# Reading a nanobody interface on eIF5A, one mutation at a time

The target is eukaryotic translation initiation factor 5A (eIF5A) from the lancelet *Branchiostoma floridae*.

Target sequence: MADALYLILTLTLLRSTYGEFESTNEAGAKCTYPMQASRLRQNDHVMLKGRPCKIVEIGSVAEEKHGHSKVTIVGVDIFTGQKYEEVVPSTHICDAPHVSRKVYPVMGVSDGVLETMDDEGRLRRDWKLPEGDLGKEIQTRVDRGDVNFLVTALSACGEEKVVGTKEYNYY

Starting nanobody: QVQLQESGGGLVQPGGSLRLSCAASGSVSGILNQGWYRQPPGKQREWVATITRNGRAYYADSVKGRFAISRDNAKNTVYLQMNDLKPEDTAVYYCNALMVGASSWGQGTQVTVSS

This is the structural model for those sequences.
């Protein structure tokens, strides 16, 4: 009983320690929150064309025909890598997605399915290996017995994807 | 916080067998993966085998088909069954336990394969 609680607590700490941009906002509302365009900065997240994007370029157009200032936003879809661009008034209320990054210990790969352990100590089999070089790297590591590593999963607006690996810090 | 004790090493002739044991004590519920490494004379430590918390076993190419890793959860003990031993298997064998943010090592047990 106490041993199982210890594992759950240590896995929770792992996600706090090795996770990036830990998010706890799972309210019953929408997957986004309002954000005025003028408050956005590079590396923030914003919905562009209905997609959760990371802002890679943002700028103002100060005197467009003596009207209101505009904000040019260039973002990259955090799941697909597709680039999107929008120009909006600086006072426009954009939707900003809640983005979550969590880490999971690897338990193996079986039939192209990544096996991990969640913070309740349960085996997860919900993800196929990522496509491309990341998936090949993970498969190669597991095939040679190097299973002592973490994966990073990115979540936003109902989508979830393994986006990287992390190493345990021991030494 | 986790202590590991190896046993079962010794001198054996080529083609022989040994079974190594690694008893774990302390905060054992936090162990994710356990494994065996070895250090041949004059060489760096090398990985041998791993058993994950969910029971999957992985092996270095040099030992596949000859070695088998297993775990007895009731005894908190991991075993390495070594069959068809060869002189190149001569090494100090170490067990390892991976925990969140840490790993523990045993002190090692000598295996010598010699005529």
């Amino acid at each position: 009983m106490a041993d199982a609680l210890y594992l759950i607590l240590t896995l929770t700490l792992l996600r706090s320690t090795y996770g990036e941009f830990e998010s706890t906002n799972e309210a019953g509302a929408k997957c986004t929150y309002p954000m005025q365009a003028s408050r956005l900065r590079q590396n923030d997240h914003v919905m562009l064309k209905g997609r959760p994007c990371k802002i890679v370029e943002i700028g103002s157009v100060a005197e467009e025909k003596h009207g209101h200032s505009k904000v040019t936003i260039v973002g990259v879809d955090i799941f697909t890598g597709q680039k999107y661009e929008e120009v909006v008034p600086s006072t426009h209320i954009c939707d900003a997605p809640h983005v979550s990054r969590k880490v999971y210990p690897v338990m193996g790969v079986s039939d192209g399915v990544l096996e991990t352990m969640d913070d309740e100590g349960r085996l997860r089999r919900d993800w196929k290996l990522p496509e491309g070089d990341l998936g090949k790297e993970i498969q190669t590591r597991v095939d040679r017995g190097d299973v002592n590593f973490l994966v990073t999963a990115l979540s936003a607006c109902g989508e979830e994807k393994v986006v990287g690996t992390k190493e345990y810090n021991y030494y | 916080q986790v202590q590991l004790q190896e046993s079962g090493g010794g001198l054996v002739q080529p083609g022989g067998s040994l079974r190594l044991s690694c008893a774990a004590s302390g905060s054992v519920s936090g162990i994710l993966n356990q494994g065996w490494y070895r250090q041949p004379p004059g060489k760096q430590r090398e990985w041998v085998a791993t058993i994950t918390r969910n029971g999957r076993a992985y092996y270095a190419d040099s030992v596949k088909g000859r070695f088998a890793i297993s775990r007895d959860n009731a005894k908190n003990t991991v075993y390495l069954q070594m069959n068809d031993l060869k002189p190149e298997d001569t090494a100090v064998y170490y067990c390892n336990a991976l925990m969140v943010g840490a790993s523990s090592w045993g002190q090692g047990t000598q295996v010598t394969v010699s005529s």

Every structure and every ranking below was computed by a structure prediction model, and nothing has been confirmed by experiment.

## Y58->L

Residues are numbered in order along each chain. The nanobody's Y58 sits in CDR2, where its broad aromatic ring rested against V142, G145 and V147 of the target. This variant replaced it with leucine, which is still hydrophobic but smaller and not aromatic.

The variant underperformed the starting design in silico, so Y58 stayed. The model no longer settled on a confident placement for the nanobody, which leaves no reliable new contacts to compare. One plausible reason is that leucine offers less surface than tyrosine to this patch of valines and glycine.

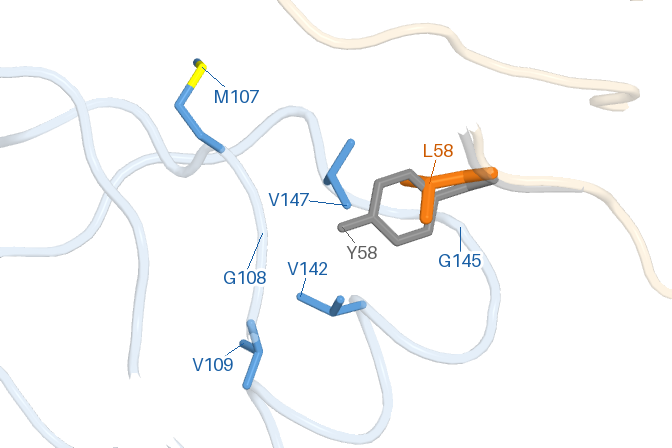
Close-up of Y58->L laid onto the earlier design's pose, with the old side chain in gray, the new one in orange and target residues M107, G108, V109, V142, G145 and V147 in blue. Only one of the repeated predictions is pictured each time, with dashes for its possible hydrogen bonds; a bond that most other predictions lack is treated as absent in the text.

## Y58->F

The same CDR2 tyrosine, with the same contacts to V142, G145 and V147, was changed to phenylalanine. This is a much gentler mutation: the aromatic ring remains and only the hydroxyl group goes.

This one also ranked worse, and tyrosine was kept. Again the predicted placement was not confident. The result suggests that an aromatic ring alone is not enough here and that the polar hydroxyl matters, although Y58 had no recorded hydrogen bond that would explain why.

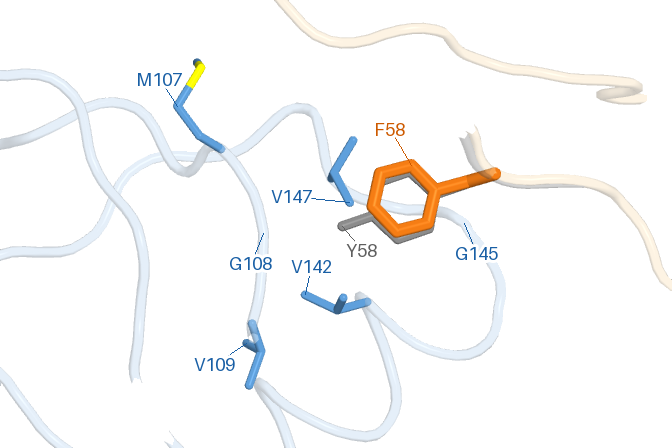
Close-up of Y58->F laid onto the earlier design's pose, with target residues M107, G108, V109, V142, G145 and V147.

## T52->Q

T52, also in CDR2, lay against the target's M107. Glutamine is longer than threonine and carries an amide that can form hydrogen bonds.

The variant outperformed the starting design in silico and became the best design so far. Q52 was modelled with a hydrogen bond to the backbone of target V106, while touching both M107 and V147. The whole pose shifted as well. The nanobody's Y37, T50 and S103 gained hydrogen bonds to Y170, N148 and the backbone of N169, while S29, W47 and R53 lost contacts with D3, R144 and L7. Glutamine's extra length and polarity probably helped, but its own share cannot be separated from that of the shift.

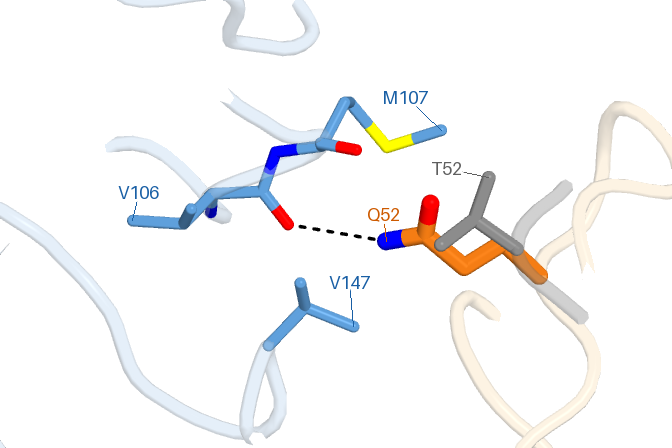
Close-up of T52->Q with target residues V106, M107 and V147.

## N54->I

Two positions along CDR2, N54 also rested on the target's M107. The mutation swapped a polar side chain for a purely hydrophobic one of similar size.

It ranked better than the T52->Q design and was carried forward. I54 kept the same partner, M107. Since methionine is itself hydrophobic, isoleucine is likely the better match for it than asparagine.

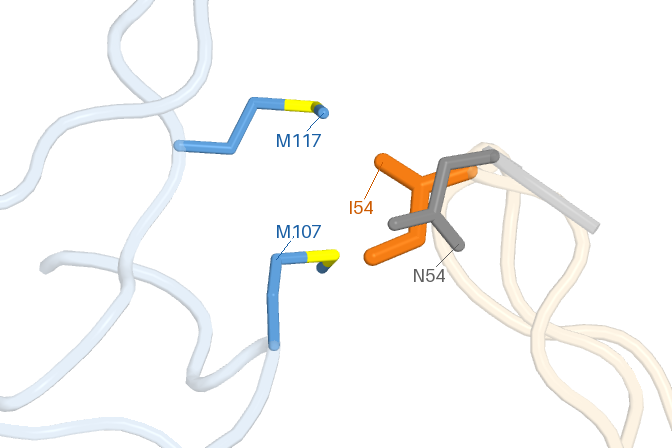
Close-up of N54->I with target residues M107 and M117.

## R56->K

R56 in CDR2 did two jobs in the best design so far: it formed a salt bridge with the target's E115 and a hydrogen bond to the backbone of M107. Lysine keeps the positive charge but has a different, less extensive hydrogen-bonding group.

The variant underperformed, and arginine stayed. K56 was left with only marginal contact to M107 and E115. Positive charge by itself therefore seems insufficient; arginine's larger polar head group probably suits this pair of partners better.

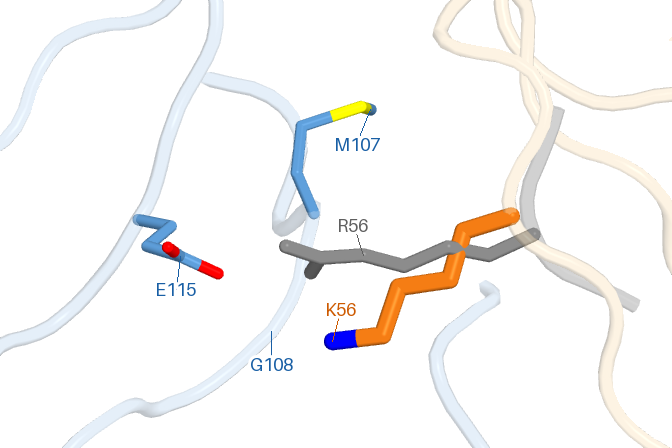
Close-up of R56->K with target residues M107, G108 and E115.

## R53->K

R53, another CDR2 arginine, lay against the target's M117. Here too the mutation to lysine preserved the charge and most of the length.

This time the ranking was essentially unchanged, and the design kept R53. K53 still rested on M117. Elsewhere Y37 gained a hydrogen bond to N148, while R56 lost the one to the backbone of M107. A long, positively charged side chain of either kind appears to be tolerated at this position.

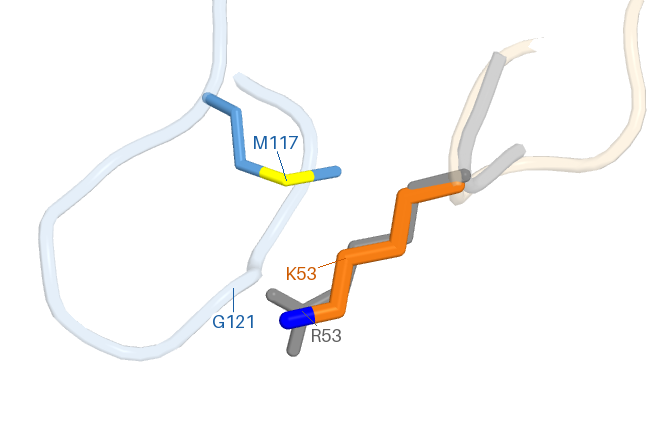
Close-up of R53->K with target residues M117 and G121.

## Q52->S

This variant returned to position 52, where the glutamine now hydrogen-bonded to the backbones of target V106 and M107 and rested on M107 and V147. Serine is also polar, but far shorter.

It ranked far worse, so Q52 was retained. The model lost its confident placement altogether. Polarity alone evidently did not preserve the predicted interface, and serine is probably too short to replace glutamine's contacts.

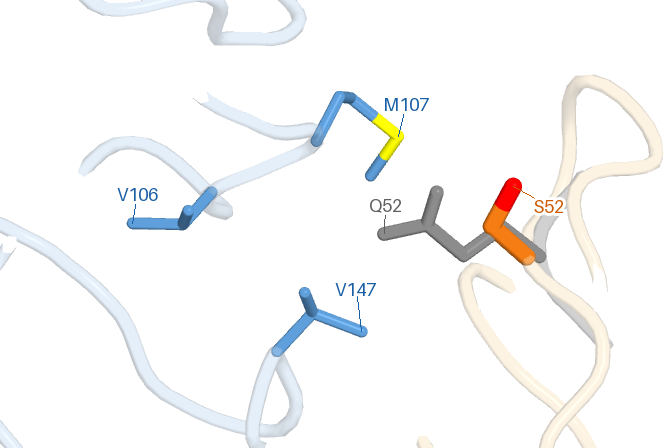
Close-up of Q52->S laid onto the earlier design's pose, with target residues V106, M107 and V147.

## G101->F

G101 is in CDR3 and made only slight contact with the target's N169. The mutation replaced the smallest residue with a large aromatic one.

The variant ranked worse and was set aside. F101 found no steady partner on the target. The contacts do not fully explain the drop, though so bulky a side chain may be hard to accommodate where glycine had been.

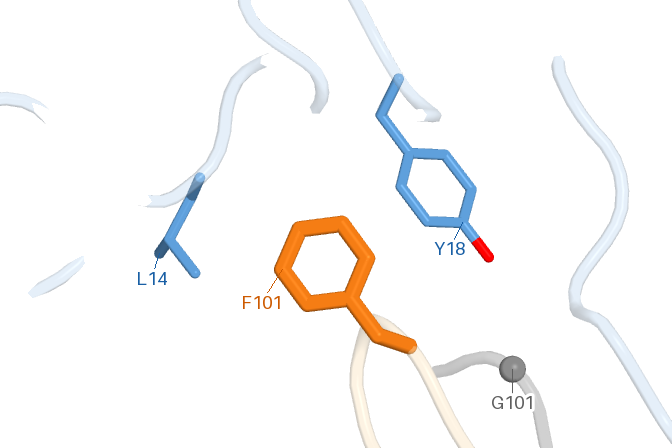
Close-up of G101->F with target residues L14 and Y18.

## R56->S

R56 came up again, still holding its salt bridge to E115 and its hydrogen bond to the backbone of M107. Serine removes both the charge and most of the length.

The ranking fell much further behind the best design so far, and R56 remained. No confident placement survived. Serine has no charge with which to answer the acidic E115, a likely part of the loss.

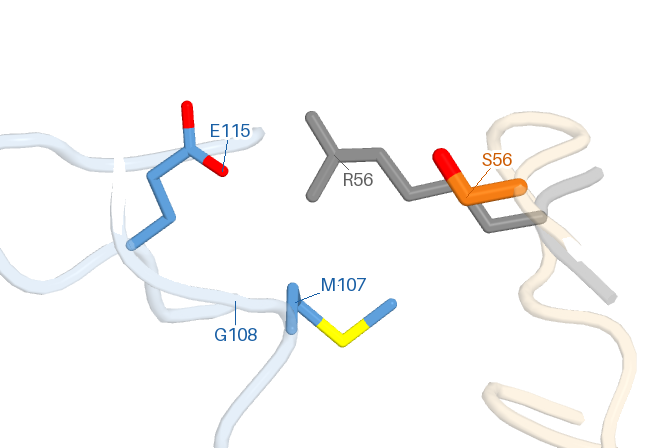
Close-up of R56->S with target residues M107, G108 and E115.

## L32->A

L32 in CDR1 rested on the target's P105 and Y168. Alanine is still nonpolar but much smaller, so the mutation trimmed the side chain without making it polar.

The variant ranked better and became the best design so far. A32 touched P105 and M117, giving up Y168. Around it, R53 gained contact with G121, I54 with L123 and V100 with V103. The smaller side chain may have let its neighbors settle more favorably, although that is only an inference.

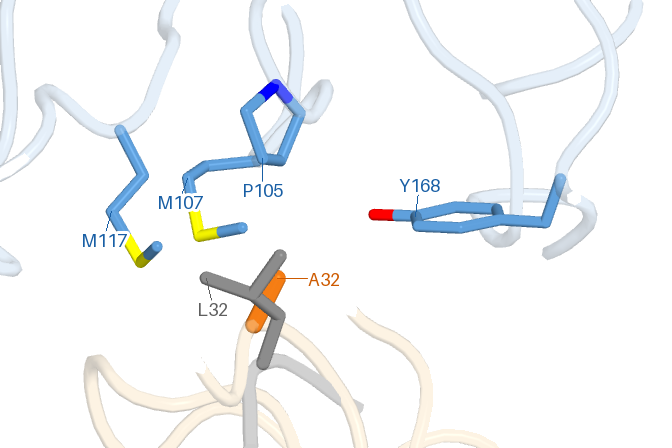
Close-up of L32->A with target residues P105, M107, M117 and Y168.

## L98->Q

L98, in CDR3, was in contact with N148, Y168 and Y170 of the target. Glutamine is comparably long but polar.

It underperformed, and leucine stayed. Q98 kept N148 and Y168 but lost Y170. The backbone of the nanobody's M99 gained a hydrogen bond to Y168, while N33 lost its hydrogen bond to N148 and R53 its contacts with M117 and G121. A hydrophobic side chain probably suits the tyrosines here better than a polar one.

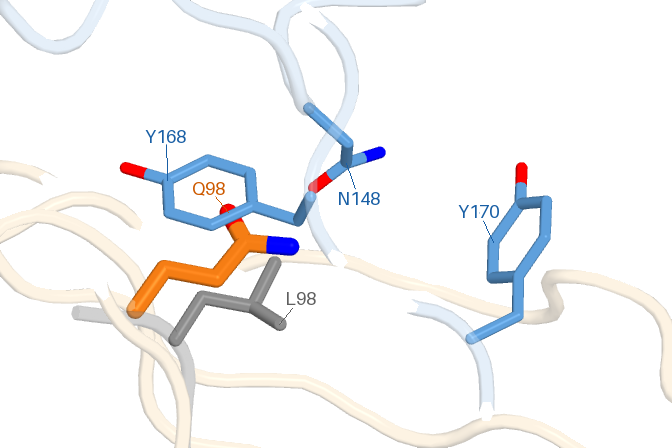
Close-up of L98->Q with target residues N148, Y168 and Y170.

## R53->N

With A32 in place, R53 touched both M117 and G121 on the target. Asparagine is shorter and carries no charge.

This variant ranked worse, leaving R53 in the design. N53 held on to M117 but not G121. Farther away, Q52 lost its hydrogen bond to the backbone of V106, L98 its contact with Y170, and S103 its hydrogen bond to the backbone of Y170. Shorter reach, lost charge or both could be responsible.

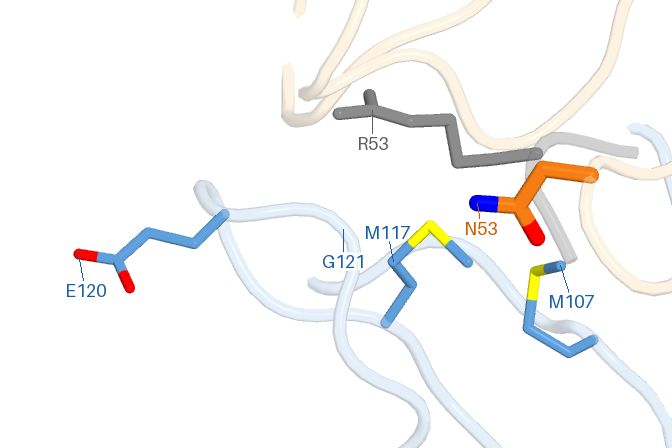
Close-up of R53->N with target residues M107, M117, E120 and G121.

## Y58->P

By now Y58 rested on the target's G145 and V147. Proline is smaller, lacks an aromatic ring and restrains the backbone.

The variant ranked far worse, and Y58 was kept. P58 touched G145 but not V147, and the pose shifted. Hydrogen bonds from N33 and T50 to N148 disappeared, as did the one from Q52 to the backbone of V106. Proline's small size and rigidity both look unfavorable here.

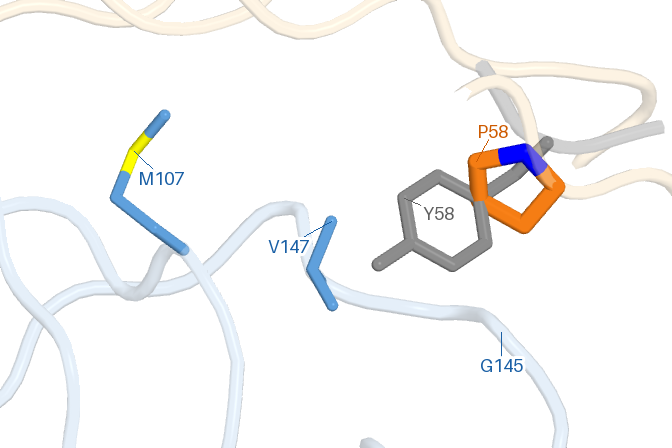
Close-up of Y58->P with target residues M107, G145 and V147.

## T50->N

T50, at the CDR2 end nearest CDR1, formed a hydrogen bond to the target's N148. Asparagine is polar too, but larger.

The variant underperformed, so threonine remained. N50 made only faint contact with N148. The nanobody's N33 also exchanged a hydrogen bond to the backbone of V147 for one to Y168. Being able to hydrogen-bond was evidently not enough; threonine's smaller size may fit better.

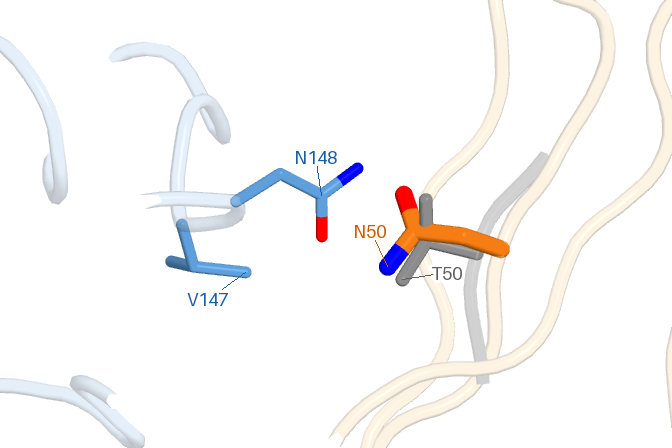
Close-up of T50->N with target residues V147 and N148.

## G30->A

G30 lies in CDR1 and had no steady contact with the target. Alanine adds a single methyl group.

The ranking barely moved, and glycine was kept. A30 made no steady contact either, which is consistent with the small effect.

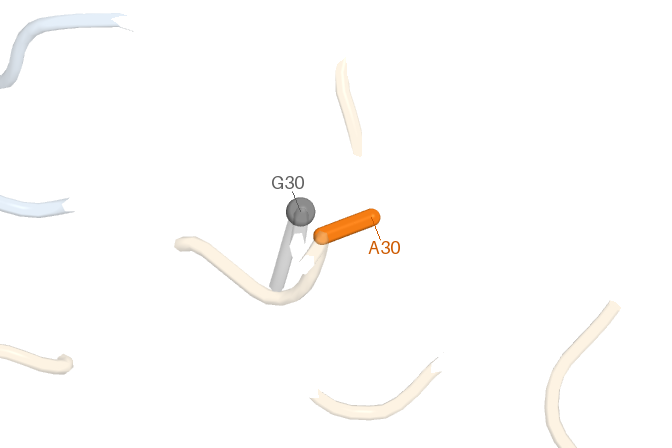
Close-up of G30->A, where no target residue is close enough to be drawn.

## R53->Q

R53 was still resting on M117 and G121. Glutamine is longer than asparagine but, like it, uncharged.

This variant ranked worse, and R53 held its place. Q53 stayed on M117 and gained a hydrogen bond to the backbone of G121, yet S103 lost its contacts with Y170. Since a new hydrogen bond did not compensate, the missing positive charge may matter.

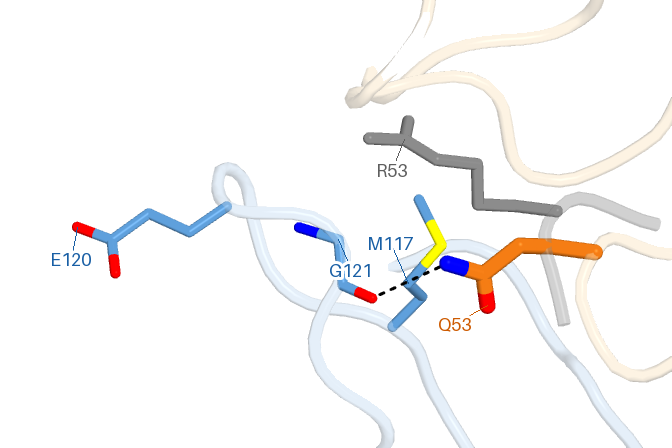
Close-up of R53->Q with target residues M117, E120 and G121.

## The final design

The best design overall is the L32->A variant, which also carries T52->Q and N54->I. It ranked far better than the starting nanobody, though its predicted interface is only moderately confident.

Final nanobody: QVQLQESGGGLVQPGGSLRLSCAASGSVSGIANQGWYRQPPGKQREWVATIQRIGRAYYADSVKGRFAISRDNAKNTVYLQMNDLKPEDTAVYYCNALMVGASSWGQGTQVTVSS

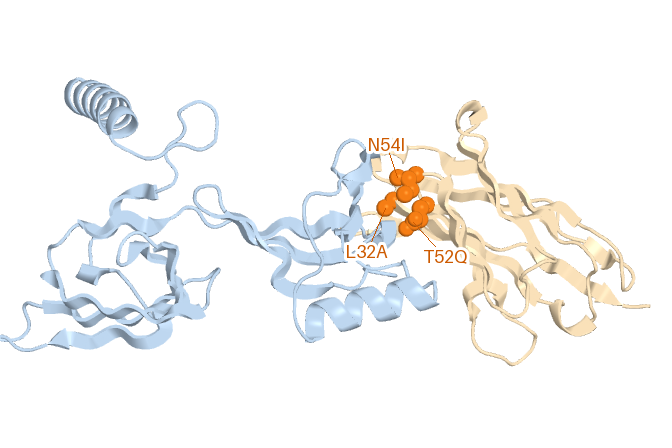
The whole final complex, with the target in pale blue, the binder in pale orange and the side chains that differ from the start shown as orange spheres.

## What this target wants from a binder

The predictions favor a CDR2 that combines polar reach with hydrophobic contact. At position 52, a long polar glutamine suits the V106 and M107 backbones; serine fared far worse, and threonine ranked lower, though that comparison included a shift in pose. At 54, hydrophobic isoleucine suits M107 better than asparagine.

Position 56 favors arginine opposite E115 and the M107 backbone, since neither lysine nor serine replaced it. Position 53 seems to want a long, positive side chain: lysine matched arginine, though in an earlier design, while asparagine and glutamine fell short. Tyrosine is the choice at 58, where leucine, phenylalanine and proline all lost ground, and threonine is preferred to asparagine at 50, facing N148.

Beyond CDR2, small, nonpolar alanine at 32 suits the surface around P105 and M117, while hydrophobic leucine at 98 suits Y168 and Y170 better than glutamine. The predictions also advise against placing a bulky phenylalanine at 101, and they suggest little to gain from alanine at 30.